Side-chain requirements of a minibinder directed at a RelE/ParE family toxin

A protein surface that mixes exposed hydrophobic side chains with arginines and open backbone poses a particular chemical problem: a partner must cover the nonpolar groups without stripping water from polar groups that it cannot satisfy. The site studied here, on a type II toxin-antitoxin system RelE/ParE family toxin from Duganella vulcania, was of this kind. A helical minibinder of 92 residues was varied against it, and each trial was built from and compared with the best design then available, termed the parent sequence. All structures, gains, losses and neutral results were computed, not measured.

The target sequence, which may represent one domain of the toxin, was: MIVRWSRAAEKSFGDTLRRIHQQDPGTSQLILQRVHRALAVLVIQPGVGTPIPGTHIRRFVIPRTGHYIDYRVVDGELLISKWMRQTRKRKN

The starting binder sequence was: MLEEIEKMIEKLNKEQLSLFILVAIYLLEYFDENGGGYSSFFDNESEWEEVKKSSKEEALEFIKEFMKENKEFFEKHKNALEKAAEKLLENQ

Backbone model:
């Protein structure tokens, strides 16, 4: 299964990596590694993300990156439509 | 109940078995209610490298014991893990 990023999600992800790289290049490399590992799991088991009600989109929080992705399977491809920073959970 | 998964993964070649192990451990750590999601297993390269370097027989022994040690998780998520094993069998 091929992973594809929307233009908006790719830009957001790239902006995040560039910003972090300026402050700590090692951390940007860890985030990239963690994203790639999460995607390797999702191409095998795309059903593990949380469904967004009323849509064909699922959300997956990528551990230790502070971000989540929204994605769907389209024509046998994993299409990532959002790369978003998590809001802080105050009630957890 | 886990015997069905064990029979399926015994049919995997080593490359696909390593991917099954990746999925299984990633999902266990992802759904760990007390651990904050992602653990040191994949940040600790030595453990993952040992799996990748191991023989098929060693990897099977490892994952079977891992599933027994975490029986409740694997039974709760049996359908997701069976689907992962089915996908990997199709890929080889």
């Amino acid at each position: 299964m091929i992973v594809r990023w929307s233009r908006a999600a790719e830009k957001s992800f790239g902006d995040t990596l560039r910003r972090i790289h300026q402050q700590d290049p090692g951390t940007s490399q860890l985030i990239l590694q963690r994203v790639h590992r999460a995607l390797a799991v999702l191409v095998i088991q795309p059903g593990v993300g949380t469904p967004i009600p009323g849509t064909h989109i699922r959300r997956f929080v990528i551990p230790r990156t502070g971000h989540y992705i929204d994605y769907r399977v389209v024509d046998g491809e994993l299409l990532i439509s959002k790369w978003m920073r998590q809001t802080r959970k105050r009630k957890n | 109940m886990l015997e069905e998964i064990e029979k399926m993964i015994e049919k995997l070649n080593k490359e696909q078995l390593s991917l099954f192990i990746l999925v299984a451990i990633y999902l266990l750590e992802y759904f760990d209610e007390n651990g904050g999601g992602y653990s040191s297993f994949f940040d600790n390269e030595s453990e993952w490298e040992e799996v990748k370097k191991s023989s098929k027989e060693e990897a099977l022994e490892f994952i079977k014991e891992f599933m027994k040690e975490n029986k409740e998780f694997f039974e709760k998520h049996k359908n997701a893990l069976e689907k992962a094993a089915e996908k990997l069998l199709e890929n080889q």

In the starting model, helix 2 of the binder laid L19, L22, V23, Y26, L27 and Y30 across a target surface that included R37, V41, I44, V48 and F60. The following binder loop met target arginines through F42 and D43, while helix 5 reached target Q45 and I44 through A80 and L88.

The first trial, Y30F/Y38F, scored far below the parent sequence. Binder Y30 had rested against target F60 and P63 and hydrogen bonded to the V61 backbone, whereas Y38, in a binder loop, had no consistent target contact. With both hydroxyl groups removed, the binder could not be placed reliably, and neither substitution could be singled out as the cause.

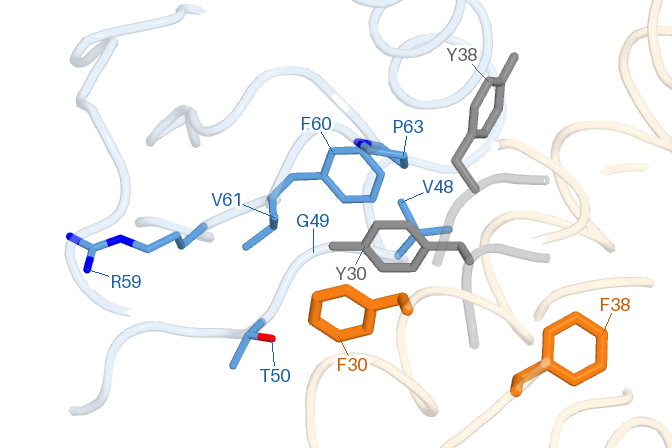
Y30F/Y38F near target F60, V61 and P63, with old side chains in gray, new ones in orange and target residues in blue. In every panel, a dashed line is a polar contact in that particular model; the text counts only contacts that most of the models share.

A84R/K87Y was strongly disfavored by the calculation. Both helix 5 residues had only grazed the target, A84 at I44 and Q45 and K87 at M1, V43 and I44. No dependable complex emerged, possibly because arginine needed more room than alanine, although the tyrosine may also have contributed.

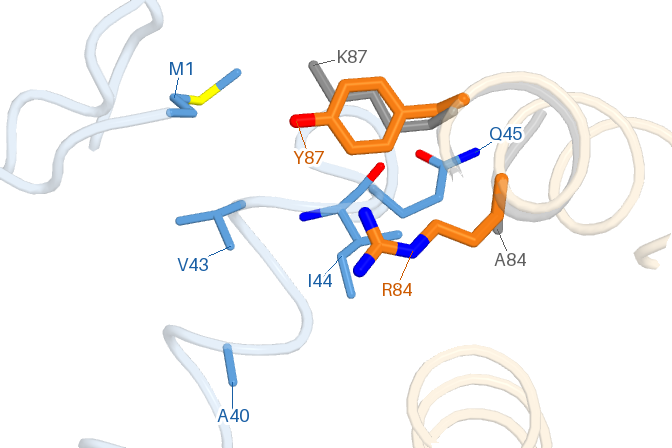
A84R/K87Y overlaid on the earlier pose, with target M1, V43, I44 and Q45.

The next trial, Y30K/A84Q, was predicted to diminish binding greatly. It exchanged the ring lying on target F60 and P63 for a flexible cation and enlarged the binder residue beside target I44 and Q45. The binding arrangement became uncertain, and either change could have been responsible.

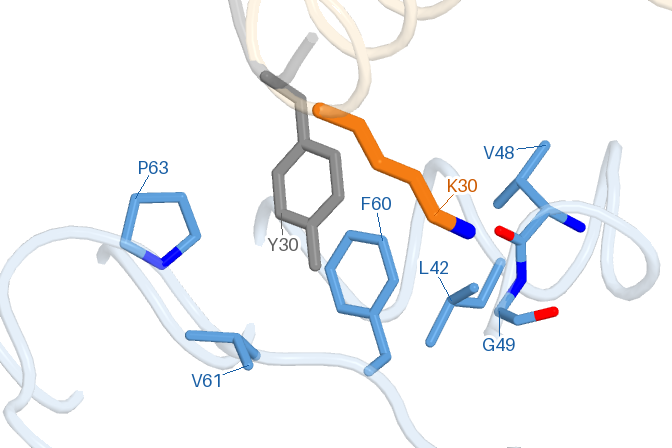
Y30K overlaid on the earlier pose, with target F60, V61 and P63.

With F42Y/E45R, the design scored far below the parent sequence. Binder F42 had lain against target R37 and bonded to it through its own backbone, while E45 of helix 3 had brushed target Q33. The variant had no reliable placement. A charge reversal near the target's arginines was a plausible cause, but could not be separated from the added hydroxyl.

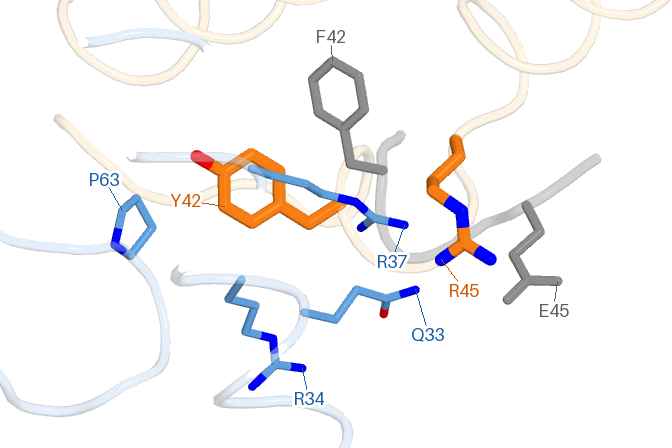
F42Y/E45R with target Q33, R34, R37 and P63.

D43S/K83I was heavily disfavored by the calculation. Binder loop residue D43 had formed salt bridges with target R34 and R64, and K83 of helix 5 had only just reached target Q45. The model settled on no trustworthy arrangement. Serine cannot supply the charge that pairs with arginine, which may have mattered, although this trial did not isolate it.

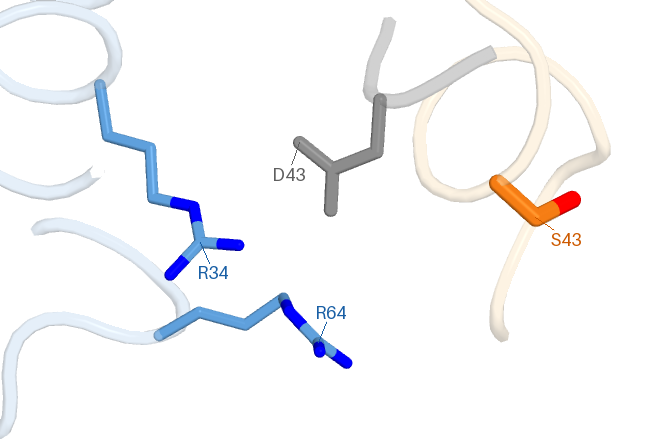
D43S overlaid on the earlier pose, with target R34 and R64.

The single substitution W48E was predicted to diminish binding sharply. This tryptophan in binder helix 3 had made no persistent contact with the target, so its contacts did not explain why a well-defined complex disappeared. The large ring may have supported the binder's own fold.

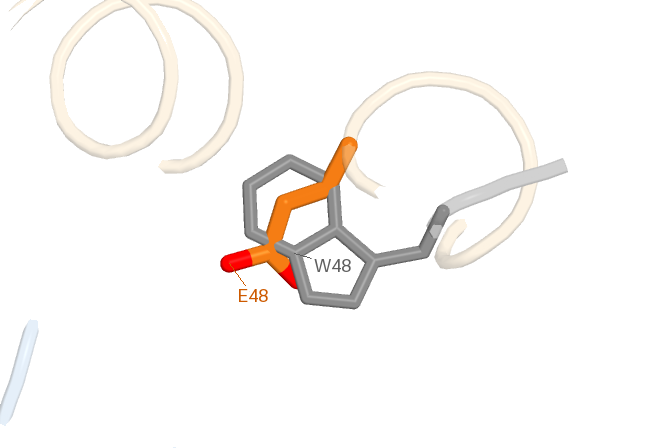
W48E overlaid on the earlier pose, with no target residue near enough to be drawn.

K83L scored far below the parent sequence. Leucine skimmed target Q45 just as lysine had, and the differences lay elsewhere. Target R34 exchanged its salt bridge with binder D43 for one with E45, and target P63 passed from binder Y30 to Y26. Binder Y26 also left target R37, while V23 gained target Q45. These scattered exchanges gave no clear account of so large a decline.

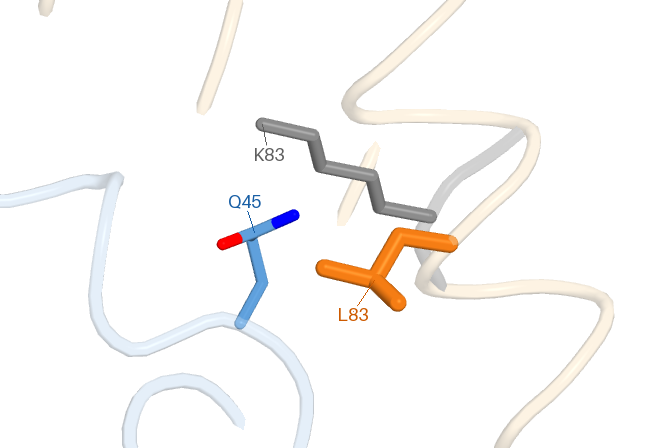
K83L beside target Q45.

V23E, in helix 2, was strongly disfavored by the calculation. The valine had sat against target I44, a pairing of two branched hydrocarbons, and with glutamate the binder's position could no longer be assigned. A carboxylate pressed against isoleucine would lose its water without gaining a partner, which was the likely penalty.

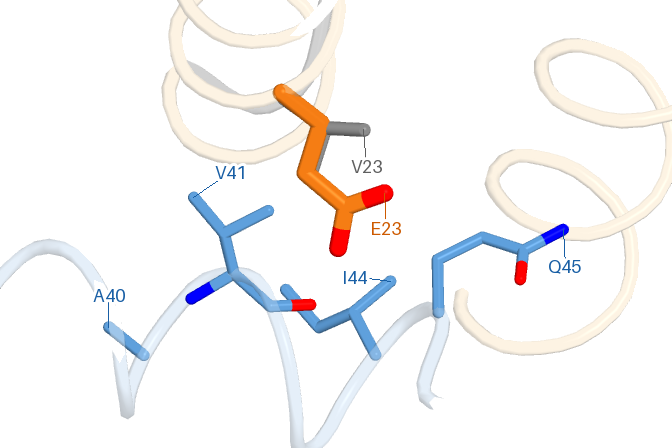
V23E overlaid on the earlier pose, with target V41, I44 and Q45.

For Y38W, binding was predicted to diminish greatly. The original loop tyrosine had no lasting contact with the target, yet tryptophan left the complex poorly defined. The contacts offered no explanation, although a bulkier ring could have altered the loop that carried binder F42 and D43.

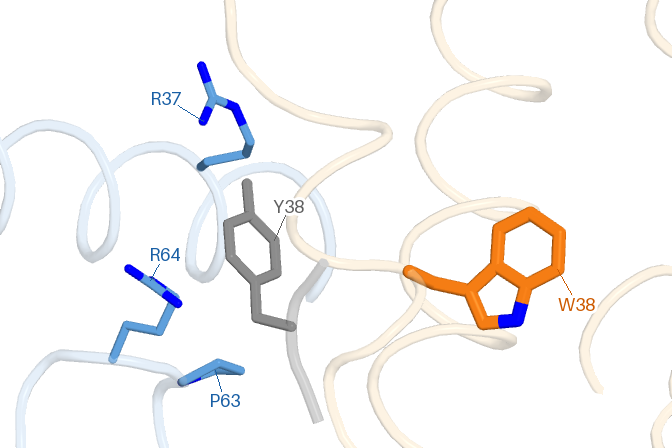
Y38W overlaid on the earlier pose, with target R37, P63 and R64.

D43Y scored far below the parent sequence. A neutral aromatic ring replaced the carboxylate that had bridged to target R34 and R64, and no credible docking remained. Because this substitution was made alone, it suggested more directly than D43S/K83I that a small acidic side chain suited this basic patch.

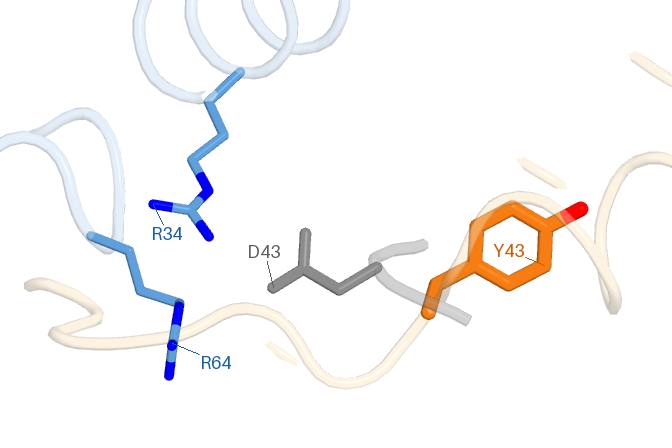
D43Y overlaid on the earlier pose, with target R34 and R64.

L27Q was disfavored by the calculation, though less severely than the preceding substitutions. The helix 2 leucine had covered target V48, whereas glutamine hydrogen bonded to target Q45, and the binder moved. Binder Y30 turned from target P63 to V48, Y26 went from target R37 to P63, and D43 lost its bridge to target R34. The new hydrogen bond apparently did not compensate for the nonpolar contact and the salt bridge that were given up.

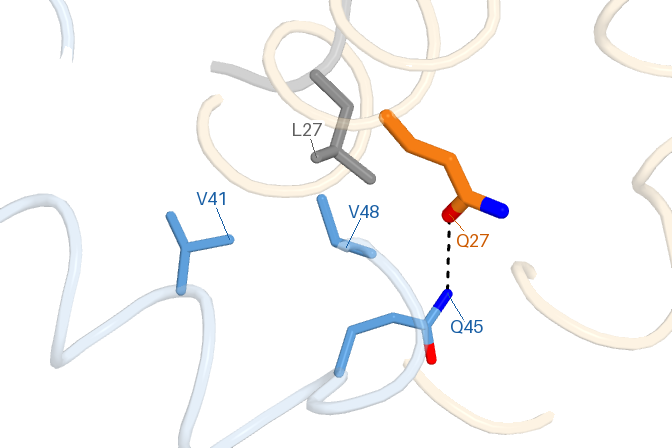
L27Q with target V41, Q45 and V48.

Y30Q scored above the parent sequence and was carried forward. Glutamine stayed against target F60 but, in this model, lacked the tyrosine's contact with target P63 and its hydrogen bond to the V61 backbone. The binder shifted, bringing its F31 onto target T50, Y26 onto V48 and V23 onto Q45, while binder L19 and V23 drew away from target I44 and Y26 from R37. The benefit probably came from this reseating of helix 2, which a slimmer, uncharged side chain may have allowed.

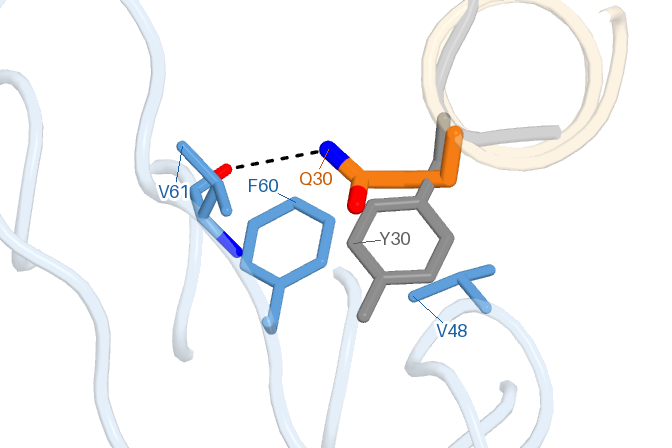
Y30Q with the previous binder overlaid on the new pose, beside target V48, F60 and V61.

F31Y, made on the Y30Q background, was predicted to boost binding and became part of the parent sequence. The helix 2 phenylalanine had lain along target V48, G49 and T50. Tyrosine kept those contacts, extended to target P51, and formed hydrogen bonds to R58 and to the backbone of G47 and G49. Glycines leave their backbone accessible, so a ring tipped with a hydroxyl seemed well suited to covering this stretch while satisfying its polar groups. Among the changes elsewhere, binder Q30 gained contact with target V61, and binder Y26 and S39 replaced F42 against target P63.

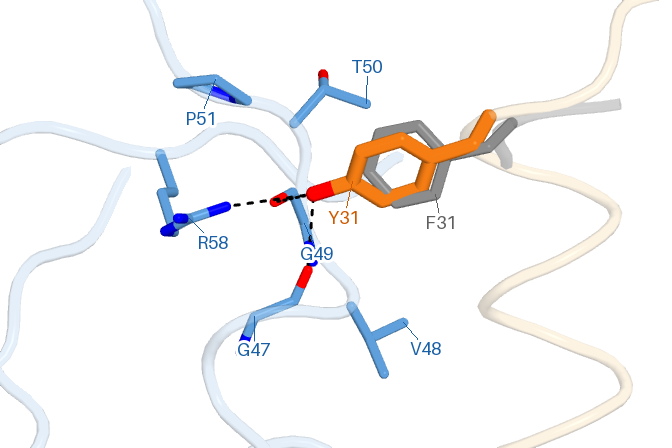
F31Y with target G47, V48, G49, T50, P51 and R58.

With L27G, the design scored far below the parent sequence. Glycine scarcely reached target V48, which the leucine had covered. Binder Y31 also lost V48 and its bond to the target G47 backbone, and Q30 lost its packing against target V61, although new contacts appeared at binder V23, Y26 and D43. Together with L27Q, this suggested that the position needed nonpolar bulk. Glycine may also have loosened the helix.

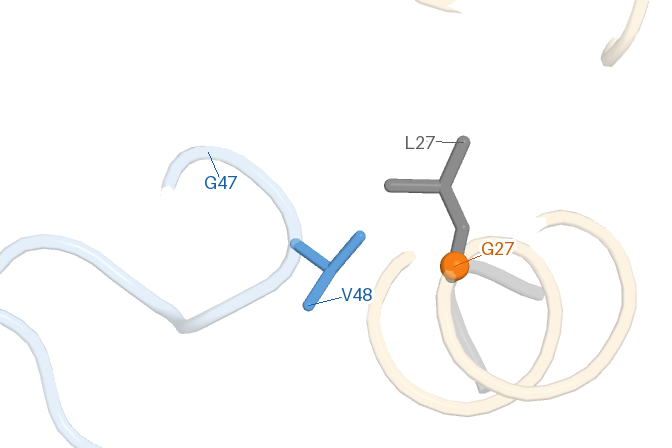
L27G beside target G47 and V48.

S40I/A80R scored about level with the parent sequence and was not retained. Binder loop position 40 only grazed target R64 with either side chain. Arginine at position 80 preserved the alanine's packing and backbone hydrogen bond with target Q45, and it both touched target G47 and bonded to that residue's backbone. However, it also placed a positive charge near target R58, and the repulsion may have offset the added contacts.

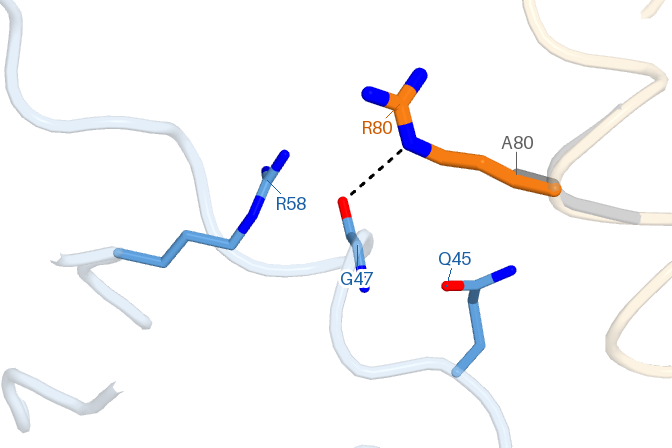
A80R with target Q45, G47 and R58.

W48E/K87R was strongly disfavored by the calculation. In this parent sequence, binder W48 lay against target R37 and K87 against target I44. Both replacements kept those contacts, with glutamate adding a salt bridge to R37 and arginine a hydrogen bond to the I44 backbone. Yet the binder moved, so that its Q30 lost both packing and a hydrogen bond at target V61, Y31 lost packing at target G49, and K52 approached the like charge of target R37. Local gains thus appeared to be outweighed by disruption elsewhere. The earlier W48E trial made that substitution the more likely cause, without excluding K87R.

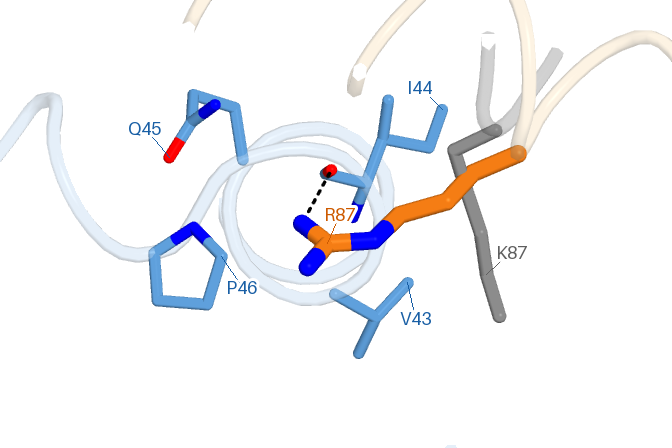
K87R with target V43, I44, Q45 and P46.

A84I was predicted to diminish binding greatly. Alanine had made only marginal contact with target I44 and Q45, and isoleucine left no reliable complex. Charged, polar and nonpolar replacements at this position had now all accompanied large losses, this time without a second substitution. The simplest inference was that helix 5 had little room there for anything larger than a methyl group.

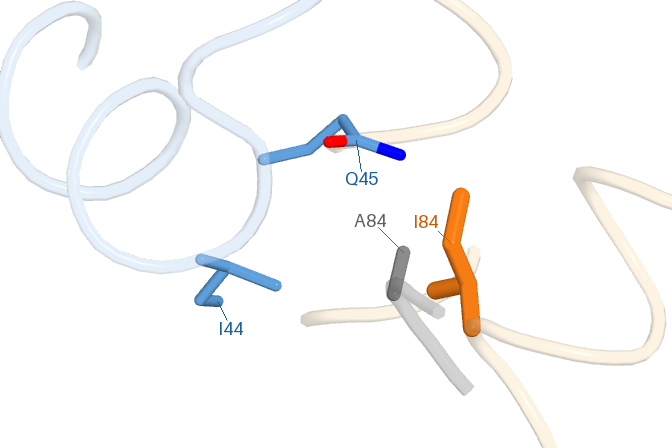
A84I beside target I44 and Q45.

N44A/A80M was favored by the calculation, and both substitutions were kept. Binder position 44, in helix 3, had no consistent target contact before or after. Methionine at position 80 maintained the packing and backbone hydrogen bond with target Q45 and extended onto G47. Binder E45 also settled against target P63 and R64, while S39 left P63. Methionine may have offered the reach of arginine without its charge, but N44A could equally have helped by repositioning its neighbor E45.

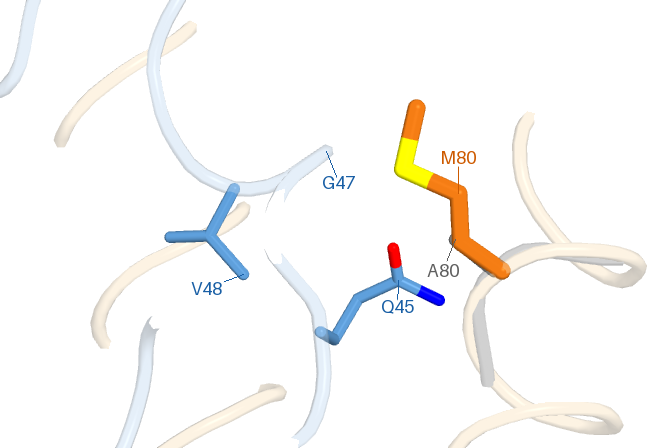
A80M with target Q45, G47 and V48.

The best design overall carried Y30Q/F31Y/N44A/A80M. It scored far above the starting binder, and its interface was predicted with confidence.

Its sequence was: MLEEIEKMIEKLNKEQLSLFILVAIYLLEQYDENGGGYSSFFDAESEWEEVKKSSKEEALEFIKEFMKENKEFFEKHKNMLEKAAEKLLENQ

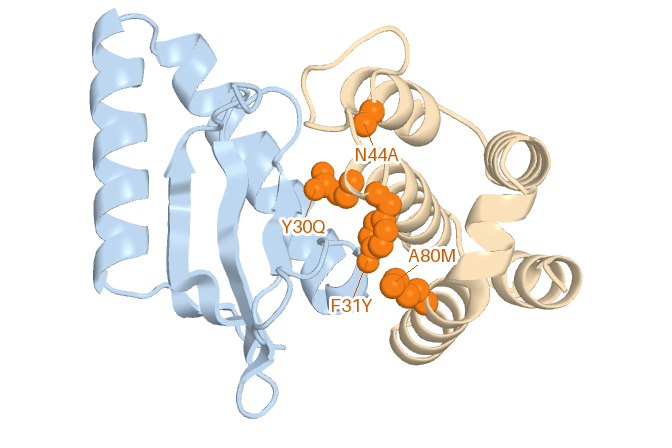
The whole final complex, with the target in pale blue, the binder in pale orange and the side chains of Y30Q/F31Y/N44A/A80M as orange spheres.

Taken together, the predictions favored a binder whose helix 2 presented a nonpolar face with hydrogen-bonding groups at one end. In the final model, binder L19 and V23 covered target I44, as did L88 from helix 5, while L22 and Y26 lay on target R37 and V41, and L27 on target V48. Position 30 was best served, among the residues tried, by glutamine, which in that model touched target F60 and bonded to the V61 backbone. Position 31 favored tyrosine, which covered target V48 to T50 and bonded to R58 and the G47 backbone.

Around this center, the favored design met target arginines with acids, pairing binder D43 with R64 and E45 with R37, and it kept W48 against target R37. On helix 5, it combined a small residue at position 84 with K87 beside target V43 and I44 and an uncharged M80 over target Q45 and G47, although methionine was tested only together with N44A. The calculations argued against charge at binder position 23, a polar or absent side chain at 27, loss of the acid at 43 and added bulk at 84. They also disfavored Y38W, W48E and K83L, so a binder residue that made little contact with this target could not be assumed free to change.